Researcher: The site on this target is awkward for a binder. Greasy side chains, mainly methionine and phenylalanine, sit beside acidic and basic ones, and exposed loop backbone offers hydrogen bonds to whatever comes close. A binder has to bury the first kind, match the second and reach the third. The target is an SCP domain-containing protein from Adineta ricciae, and the binder is a nanobody.

Target sequence: MFKQVFCVLFGMLMLSALSYGKSSKLRPSTNEDDDANLIDLKGKNEEFEKQLLRAHNDLRARHCVSPLRLDKDLSRRAQQQAQRLADSNGMSQSRPSDLGQNMFMKSVFGGRTNEKIHGDEVANEWYRGGKSYNYNRGGFSMETGSFTQLVWKNSQRIGVGIAYTADGQTEYVIAYYSPPGNFGNQYRENVLPAKC

Starting nanobody sequence: QVQLVESGGGVVQAGGSLRLSCAASGSTLSAFTVAWYRQAPGNVRRLVAAIMRYTDKTNYEDSVRGRFTISRDNAENTVSLQMNSLKPEDTAIYYCNVFGGGGSPDSDWNSWGQGTQVTVSS

Backbone model:
């Protein structure tokens, strides 16, 4: 693996030391190997989910808003959408009308994205949009929308999904939020300055 | 309400060059990772090149590395794909897309654009 996986997140420490390589399709597979791979993948996704939640709640605390809680049904839905993105190579970019959403994509060409991205990296990329947010005017823009959803005061629950393309070159992350953020003219009440 | 329009395709002889452009309205591309995809007849759409948000680091599919260059022009709010030394196997519809934005309930992504056809003849 000579490709450098680079996530555009300032000050983030890359903690993904564990590498999990895909077996060659020439290697015989058994039920035991399939079960072990499934269990390992579930464990890795659950750790990512916890990392992303913790990173959200650290950032939300800076903005004087309550922590989010994980919701299993939201994570199931987020995982389904992440998988649709991975299976369609980014084509299926839709969102349920009843949820807020953040989305992340990272690609490594010429290799496999075997390094698991850390939840801090993803949260900080979404948070970085806040550098251009105008608190006096408020409102939505595509540049700031990931930030405003992340710190949205009235959002209470989060679901997280992560999936990889079949060639292993691209990872997609979906976060769903309920109640949804970025809604109506509620930005001043829901997007508080970082004063805590 | 980001709208993406691809342009710059055409018919060119093998060894020739084309420059594709991805333009956005309703938002600034500088805040996004932008990627070019292509779809050859009878095949799935595949990632070709990407330019990362904030750092502008670039990545390329192996078959185009050294021949294609993705670049960002923030003043024009465009992302371009310079395609040199074109081969018949580069024939495809080329599409751009963006990643990294949060959505509004009233502001979903538009569908993928129509794309721009690139045809490379022998």

Modeller: Residue numbers simply count along each chain, not along an antibody numbering scheme. Everything here, structures and binding effects alike, is calculated from models and has not been tested in the laboratory.

In the starting model, the nanobody's CDR3 does much of the work. Its F99 lies against the target's M103, M105 and Y172, D108 forms a salt bridge with the target's R95, and G103 and S104 make hydrogen bonds to the target. In CDR2, Y54 rests on the target's R128 and R53 on its E125. Near the framework, W112 and R45 hold the loop around the target's N89 and M91.

Researcher: Start in CDR2, with the mutation K57Q. Lysine gives up its charge there. What happens?

Modeller: K57Q is predicted to bind about as well as the starting design, so the start remains the current lead. Neither the lysine nor the glutamine has a steady contact with the target, which probably explains the small effect. The pose does shift: the binder's L47 moves from the target's F109 to its N89, and E61 also leaves F109.

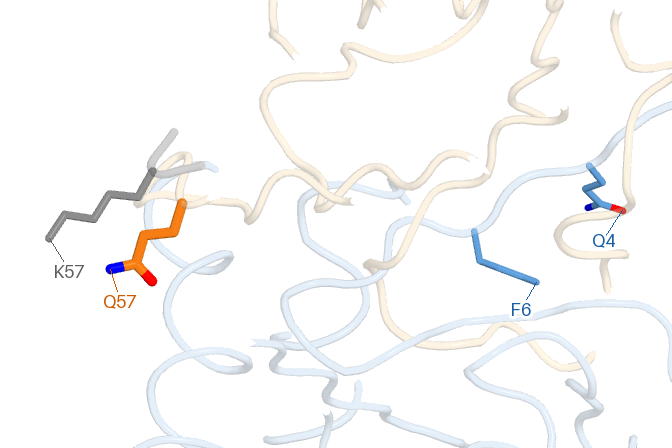
K57Q in close-up, with the old side chain gray, the new one orange and the target's Q4 and F6 in blue. Throughout, dashed lines are the polar contacts of just the one model drawn; the text counts only contacts that most of the models share.

Researcher: The next candidate changes one aromatic for a larger one in CDR3, F99W. Does the pocket take it?

Modeller: It does, but with no predicted gain; the candidate ranks level with the current lead, which stays unchanged. F99 packs against the target's M103, M105 and Y172. W99 keeps all three and adds the target's L85, G90 and Q93, while E61 loses F109 elsewhere. The likely reading is that either flat, greasy ring suits this patch, and that the extra contacts add little.

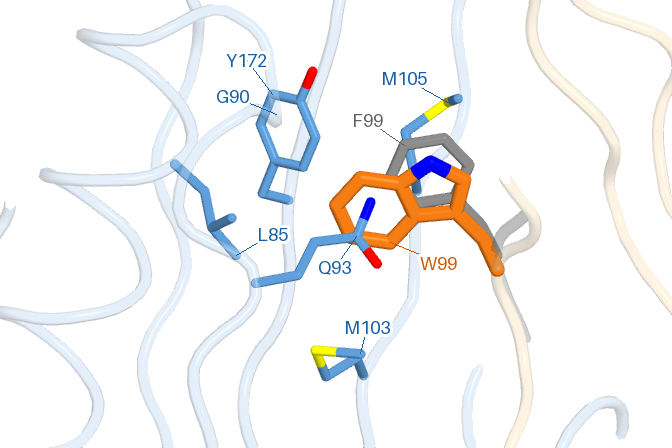
F99W in close-up, with the target's L85, G90, Q93, M103, M105 and Y172 drawn.

Researcher: Now two mutations together at the CDR3 tip, G103T and S104N. What do they do as a pair?

Modeller: The pair is predicted to bind better, and both mutations are carried forward in the new current lead. G103 has only backbone to offer, and it bonds to the target's Q101 and N182. T103 keeps the backbone bond to N182 and uses its side chain to reach the backbone of Q101. At the neighboring position, the backbone bond to the target's R95 survives; serine's side-chain bond to the backbone of N182 goes, and N104 packs on F140 instead. The binder's G102 also gains a backbone pairing with the target's M142. Polar side chains seem to suit this exposed backbone, but the pair can't be split into separate contributions.

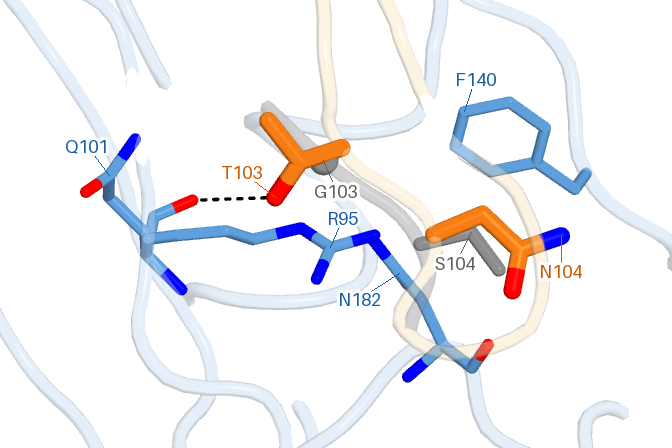
G103T and S104N in close-up, with the target's R95, Q101, F140 and N182 drawn.

Researcher: Position 104 now holds asparagine. What about N104V, similar in bulk but without the polar group?

Modeller: That one comes out behind in the prediction, so asparagine stays. The contacts at the position look the same: V104 still has its backbone bond to the target's R95 and still packs on F140. The difference lies next door, where G102 exchanges its backbone pairing with the target's M142 for a bond to S146. Losing that pairing may be part of the cost.

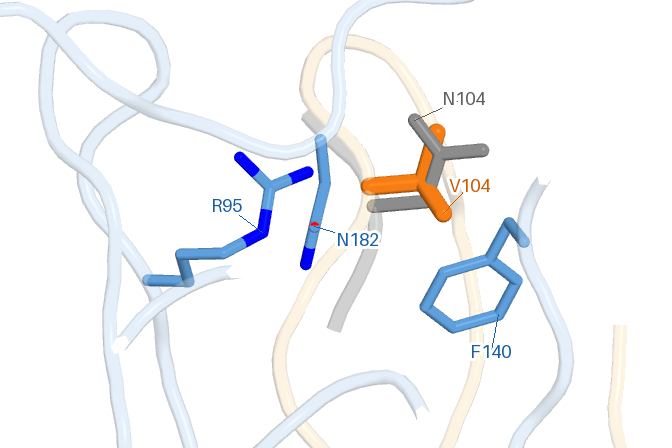
N104V in close-up, with the target's R95, F140 and N182 drawn.

Researcher: Two more CDR3 mutations arrive together, V98T and G101I. One adds a hydroxyl, the other a branched greasy side chain.

Modeller: Together they rank worse in the prediction, and the current lead holds. V98 only grazes the target's Q93, whereas T98 gains a backbone bond to it. G101 has slight contact with the target's M142 and S146, and I101 settles against S146. The pose shifts, and G102 again loses its pairing with M142, bonding to the target's N102 instead. Bulk at 101 may disturb the loop, but nothing here separates the two mutations.

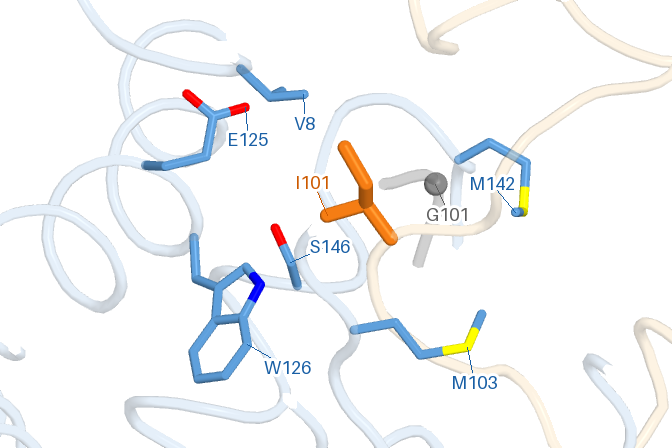
G101I in close-up, with the target's V8, M103, E125, W126, M142 and S146 drawn.

Researcher: Return to 104 with a large aromatic, N104Y. Is there room?

Modeller: The predicted effect is negative, and N104 is kept. Tyrosine does find a partner, the target's F183, but it gives up both the backbone bond to R95 and the packing on F140. G102 loses its pairing with M142 as well, while the binder's M52 picks up the target's S107. The new ring contact probably doesn't repay the lost anchors.

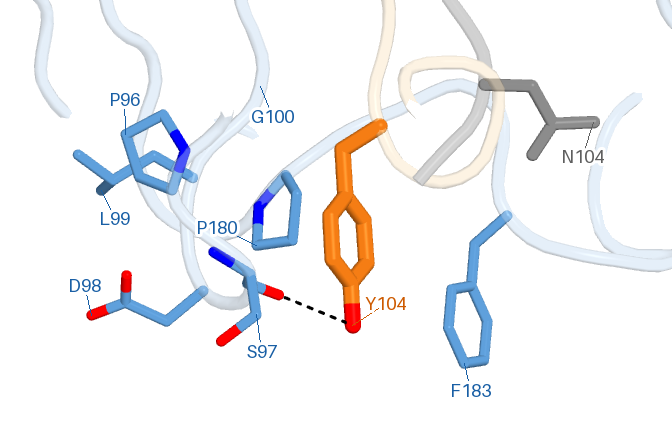
N104Y in close-up, with the target's P96, S97, D98, L99, G100, P180 and F183 drawn.

Researcher: Over to CDR2 and Y54F, which removes a single hydroxyl.

Modeller: This candidate is predicted to bind better and becomes the current lead, so F54 is carried forward with T103 and N104. Y54 packs on the target's E125 and R128. F54 keeps both and adds G129. Around it, the binder's S27 touches M142, Y37 bonds to the target's Y172, and M52 packs on F104. The hydroxyl has no listed bond to lose, so a plainly greasy ring may simply suit this packing surface better.

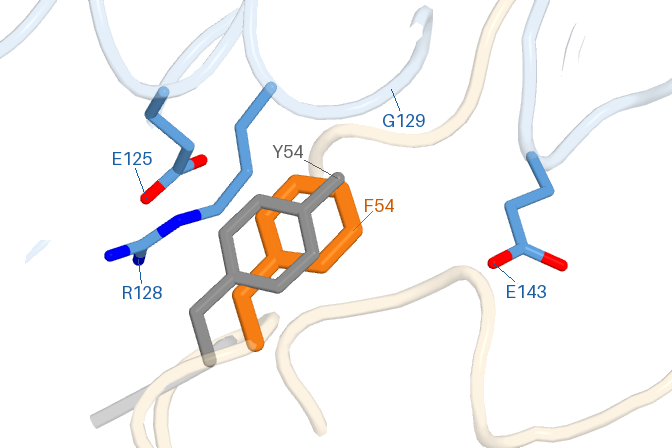
Y54F in close-up, with the target's E125, R128, G129 and E143 drawn.

Researcher: The target's R128 is positive and close by. Does a negative charge at the next position help, as in T55D?

Modeller: It ranks worse in the prediction, and threonine stays. T55 only brushes R128, and D55 has no steady contact with the target at all, so the expected charge pairing never forms. Meanwhile Y37 loses its bond to Y172, R45 its backbone bond to N89, and M52 its packing on F104. Those losses probably outweigh the new bond from the backbone of the binder's S107 to the target's R95.

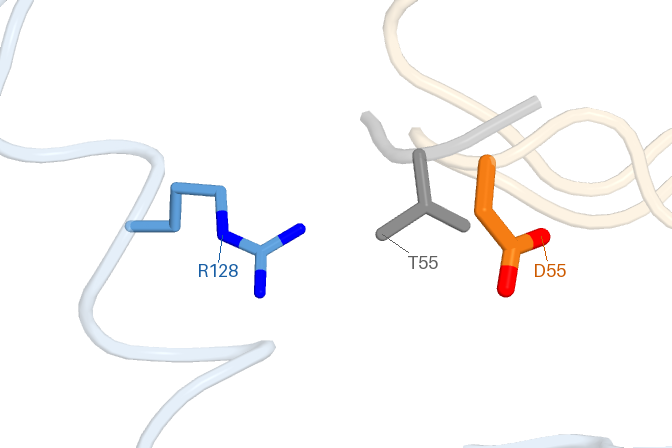
T55D in close-up, with the target's R128 drawn.

Researcher: Then put the charge at 54 itself. This candidate carries F54D, along with S107W in CDR3.

Modeller: The pair is predicted to bind far worse, and neither mutation is kept. D54 does form a salt bridge with the target's R128, but it also sits close to E125, which has the same charge, and the ring's packing is gone. W107 packs on the target's F140, where S107 made only light contact. Repulsion from E125 and the lost ring may explain much of the drop, though the tryptophan could share the blame.

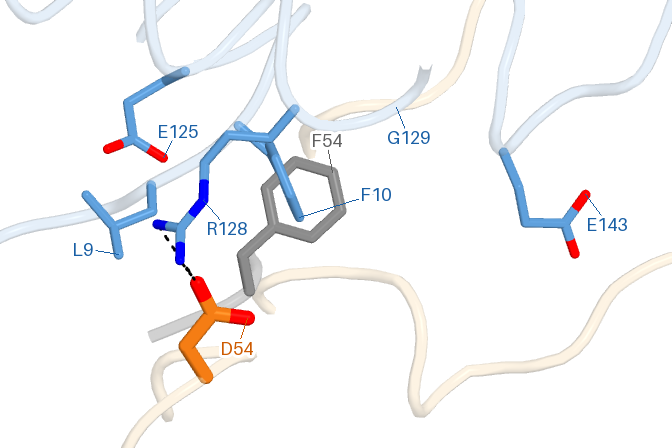
F54D in close-up, with the target's L9, F10, E125, R128, G129 and E143 drawn.

Researcher: A small neutral polar group avoids that repulsion. What of F54S, tested with P105L?

Modeller: This candidate also falls far behind in the prediction, so F54 and P105 remain. S54 makes one hydrogen bond to the target's E125 in place of the ring's packing on E125, R128 and G129. Nearby, the binder's R53 leaves E125 and ends up close to R128, positive beside positive. L105, by contrast, gains contacts: it keeps F183, adds P180 and pairs with the backbone of N182. The loss of the ring is the likelier cause, but the two mutations aren't tested apart.

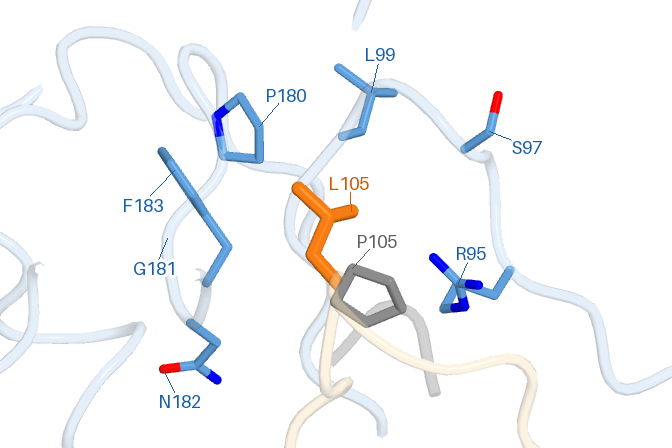
P105L in close-up, with the target's R95, S97, L99, P180, G181, N182 and F183 drawn.

Researcher: Next, F99P and N104S together, both in CDR3.

Modeller: They are predicted to bind far worse, and the current lead is unchanged. F99 covers the target's Q93, M103, M105 and Y172; P99 keeps only M105. S104 bonds through its side chain to the backbone of N182 but loses the backbone bond to R95 and the packing on F140. R53 also drops its bonds to E143 and S146. Losing the aromatic ring at 99 is probably costly, though the share due to serine is unknown.

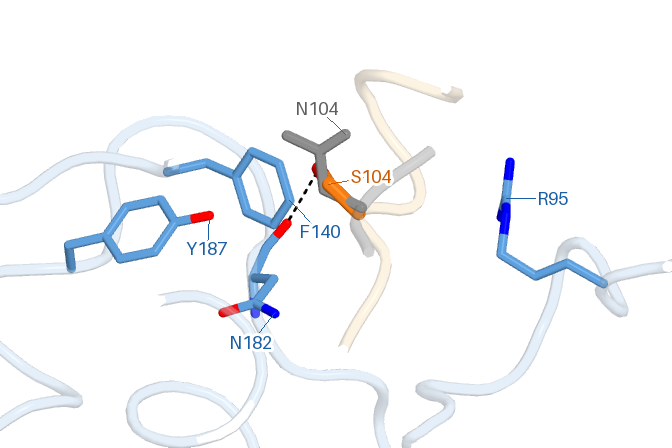
N104S in close-up, with the target's R95, F140, N182 and Y187 drawn.

Researcher: Now M52Q in CDR2, a flexible greasy side chain exchanged for a polar one of similar length.

Modeller: It is predicted to bind far better, and Q52 joins T103, N104 and F54 in the new current lead. M52 packs on the target's F104 and K106. Q52 instead makes two hydrogen bonds, one to the backbone of M105 and one to the side chain of E125. F54 also comes to rest on E143, and the binder's N110 bonds to the backbone of G90 and S92. An amide can satisfy polar partners that methionine cannot, which is a reasonable explanation for the gain.

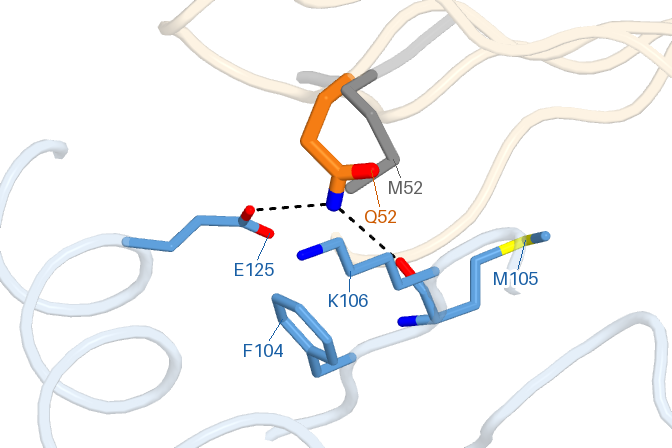
M52Q in close-up, with the target's F104, M105, K106 and E125 drawn.

Researcher: Glycines in CDR3 leave open space. Does G100W fill it usefully?

Modeller: No, it is predicted to bind far worse, and G100 stays. The glycine scarcely meets the target's M103, while W100 packs on M142. In exchange, G102 loses its backbone pairing with that same M142, T33 leaves M105, and R53 drops a bond to the backbone of M142. The bulky ring probably displaces better contacts than it makes.

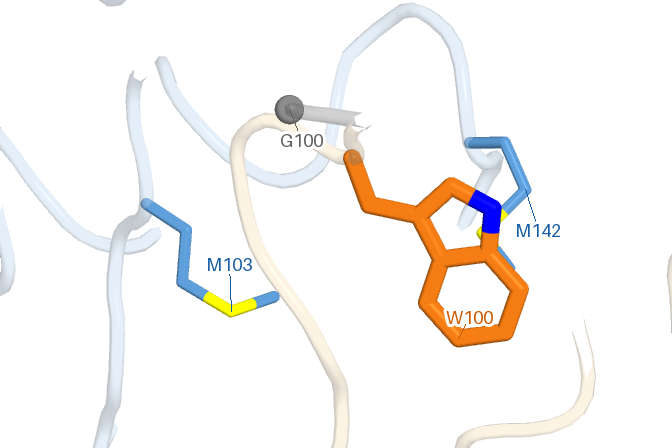
G100W in close-up, with the target's M103 and M142 drawn.

Researcher: In CDR1, F32I keeps the side chain greasy but removes the ring.

Modeller: The prediction puts it far behind, so phenylalanine is retained. Both F32 and I32 pack on the target's M142, so the direct contact doesn't explain the size of the drop. Around it, A31 leaves M142, T33 leaves M105, and the salt bridge between the binder's R46 and the target's D167 disappears. The flat ring may support its surroundings in a way isoleucine does not.

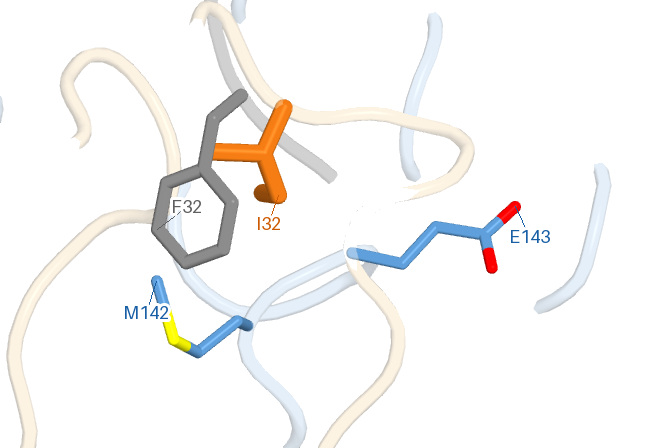
F32I in close-up, with the target's M142 and E143 drawn.

Researcher: Also in CDR1, S27I offers more grease to the same methionine.

Modeller: This candidate ranks worse in the prediction, and S27 is kept. I27 does pack on M142, which S27 hardly reaches, and T28 gains a backbone bond to the target's E143. But A31 loses M142, T33 loses M105, and R53 loses its bond to the backbone of M142. The added bulk seems to gain one contact at the expense of its neighbors.

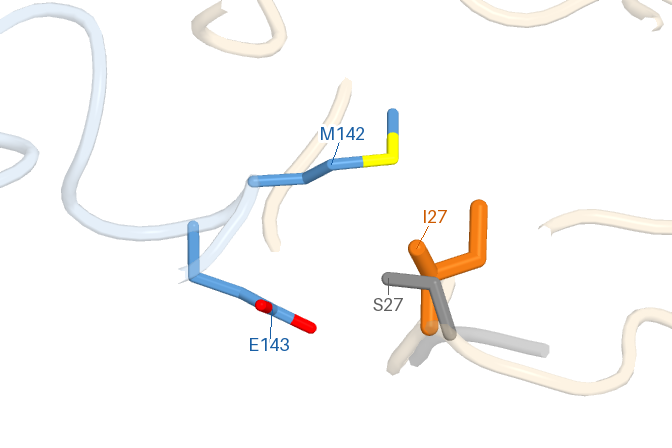
S27I in close-up, with the target's M142 and E143 drawn.

Researcher: Back to 100 with a smaller greasy side chain than tryptophan, G100L.

Modeller: It too is predicted to bind far worse, and the glycine remains. On paper L100 looks busy: it packs on the target's M103 and M142 and has a backbone bond to Q93. The losses are the bond from Y37 to Y172, the salt bridge from R46 to D167, and the packing of L47 on the target's S107. As with tryptophan, a side chain here may push the rest of the interface out of place.

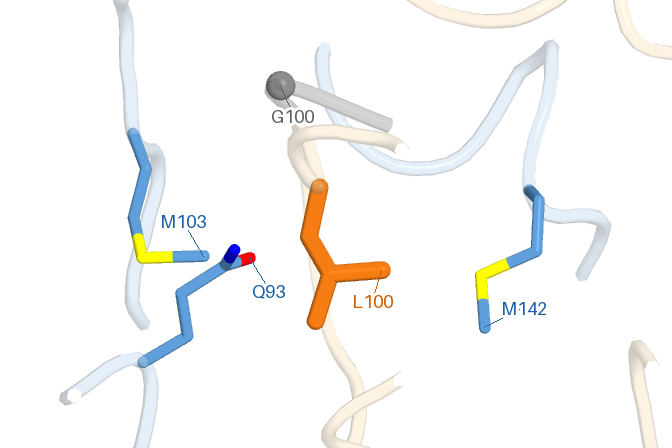
G100L in close-up, with the target's Q93, M103 and M142 drawn.

Researcher: And G102F, at the glycine that pairs with M142?

Modeller: The predicted effect is negative, and G102 stays. F102 packs on the target's F140 and N182, but the backbone pairing with M142 is lost. So are Y37's bond to Y172, R45's packing on M91 and R53's bond to the backbone of E143. The large ring probably prevents the close backbone approach that glycine allows.

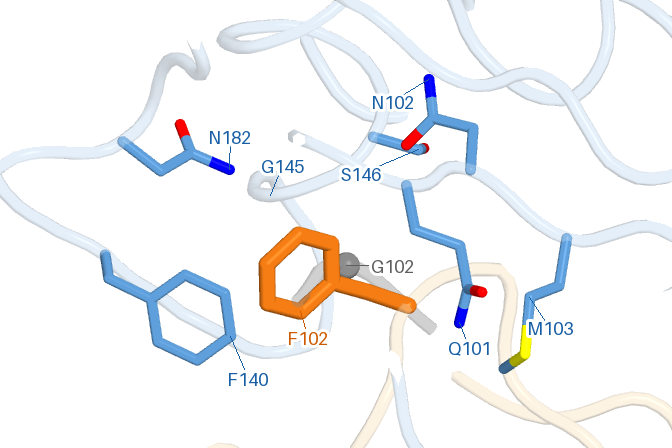
G102F in close-up, with the target's Q101, N102, M103, F140, G145, S146 and N182 drawn.

Researcher: One candidate combines G100L with N104D, putting a negative charge near the target's R95.

Modeller: The pair is predicted to bind far worse, and the current lead stands. D104 keeps the backbone bond to R95 and the packing on F140 but loses N182, and no salt bridge appears. L100 packs on M142, while A31, T33 and R53 lose contacts with the target's M142 or M105. Leucine alone already does badly at 100, so the aspartate's own effect can't be read from this result.

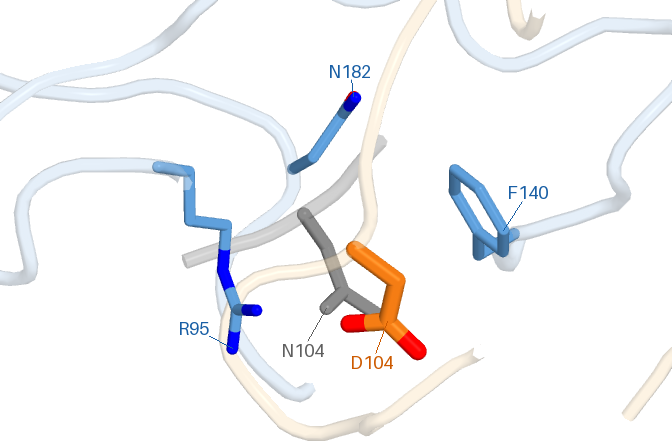
N104D in close-up, with the target's R95, F140 and N182 drawn.

Researcher: Which design is best overall, and what does it carry?

Modeller: The best is the M52Q candidate, which holds M52Q, Y54F, G103T and S104N. It is predicted to bind far better than the starting design.

Final nanobody sequence: QVQLVESGGGVVQAGGSLRLSCAASGSTLSAFTVAWYRQAPGNVRRLVAAIQRFTDKTNYEDSVRGRFTISRDNAENTVSLQMNSLKPEDTAIYYCNVFGGGTNPDSDWNSWGQGTQVTVSS

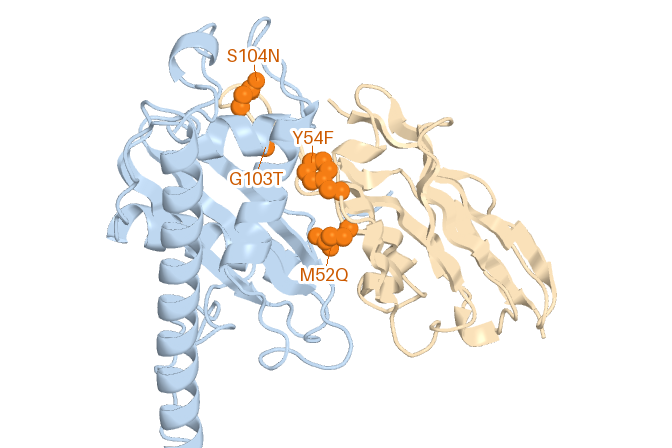
The whole final complex, with the target pale blue, the binder pale orange and the side chains that differ from the start shown as orange spheres.

Researcher: So what does this target want from a binder?

Modeller: The predictions favor a polar side chain at 52 that can reach both the backbone of the target's M105 and the acid of E125; glutamine does this and methionine does not. Position 54 wants a greasy aromatic ring over E125, R128 and G129. Phenylalanine ranks above tyrosine, and aspartate and serine both do badly, though each is tested alongside another mutation.

Position 99 also wants an aromatic, to cover M103, M105 and Y172. Phenylalanine and tryptophan rank alike; proline looks poor, but only in company with N104S. At 32, phenylalanine is much preferred to isoleucine.

At the CDR3 tip, threonine at 103 with asparagine at 104 is favored as a pair over glycine and serine. Valine and tyrosine at 104 both rank worse, while serine and aspartate there remain unresolved.

Researcher: And what should a designer avoid?

Modeller: Filling the glycines. Side chains at 100 and 102 cost predicted binding even when they gain contacts of their own, and 101 may behave the same way, though it changes only together with V98T. Isoleucine at 27 and aspartate at 55 are also disfavored, while 57 seems tolerant of losing its charge. The broader lesson is to judge a mutation by the whole interface: a new contact helps little if its neighbors lose theirs, and a charge near R128 must also contend with E125.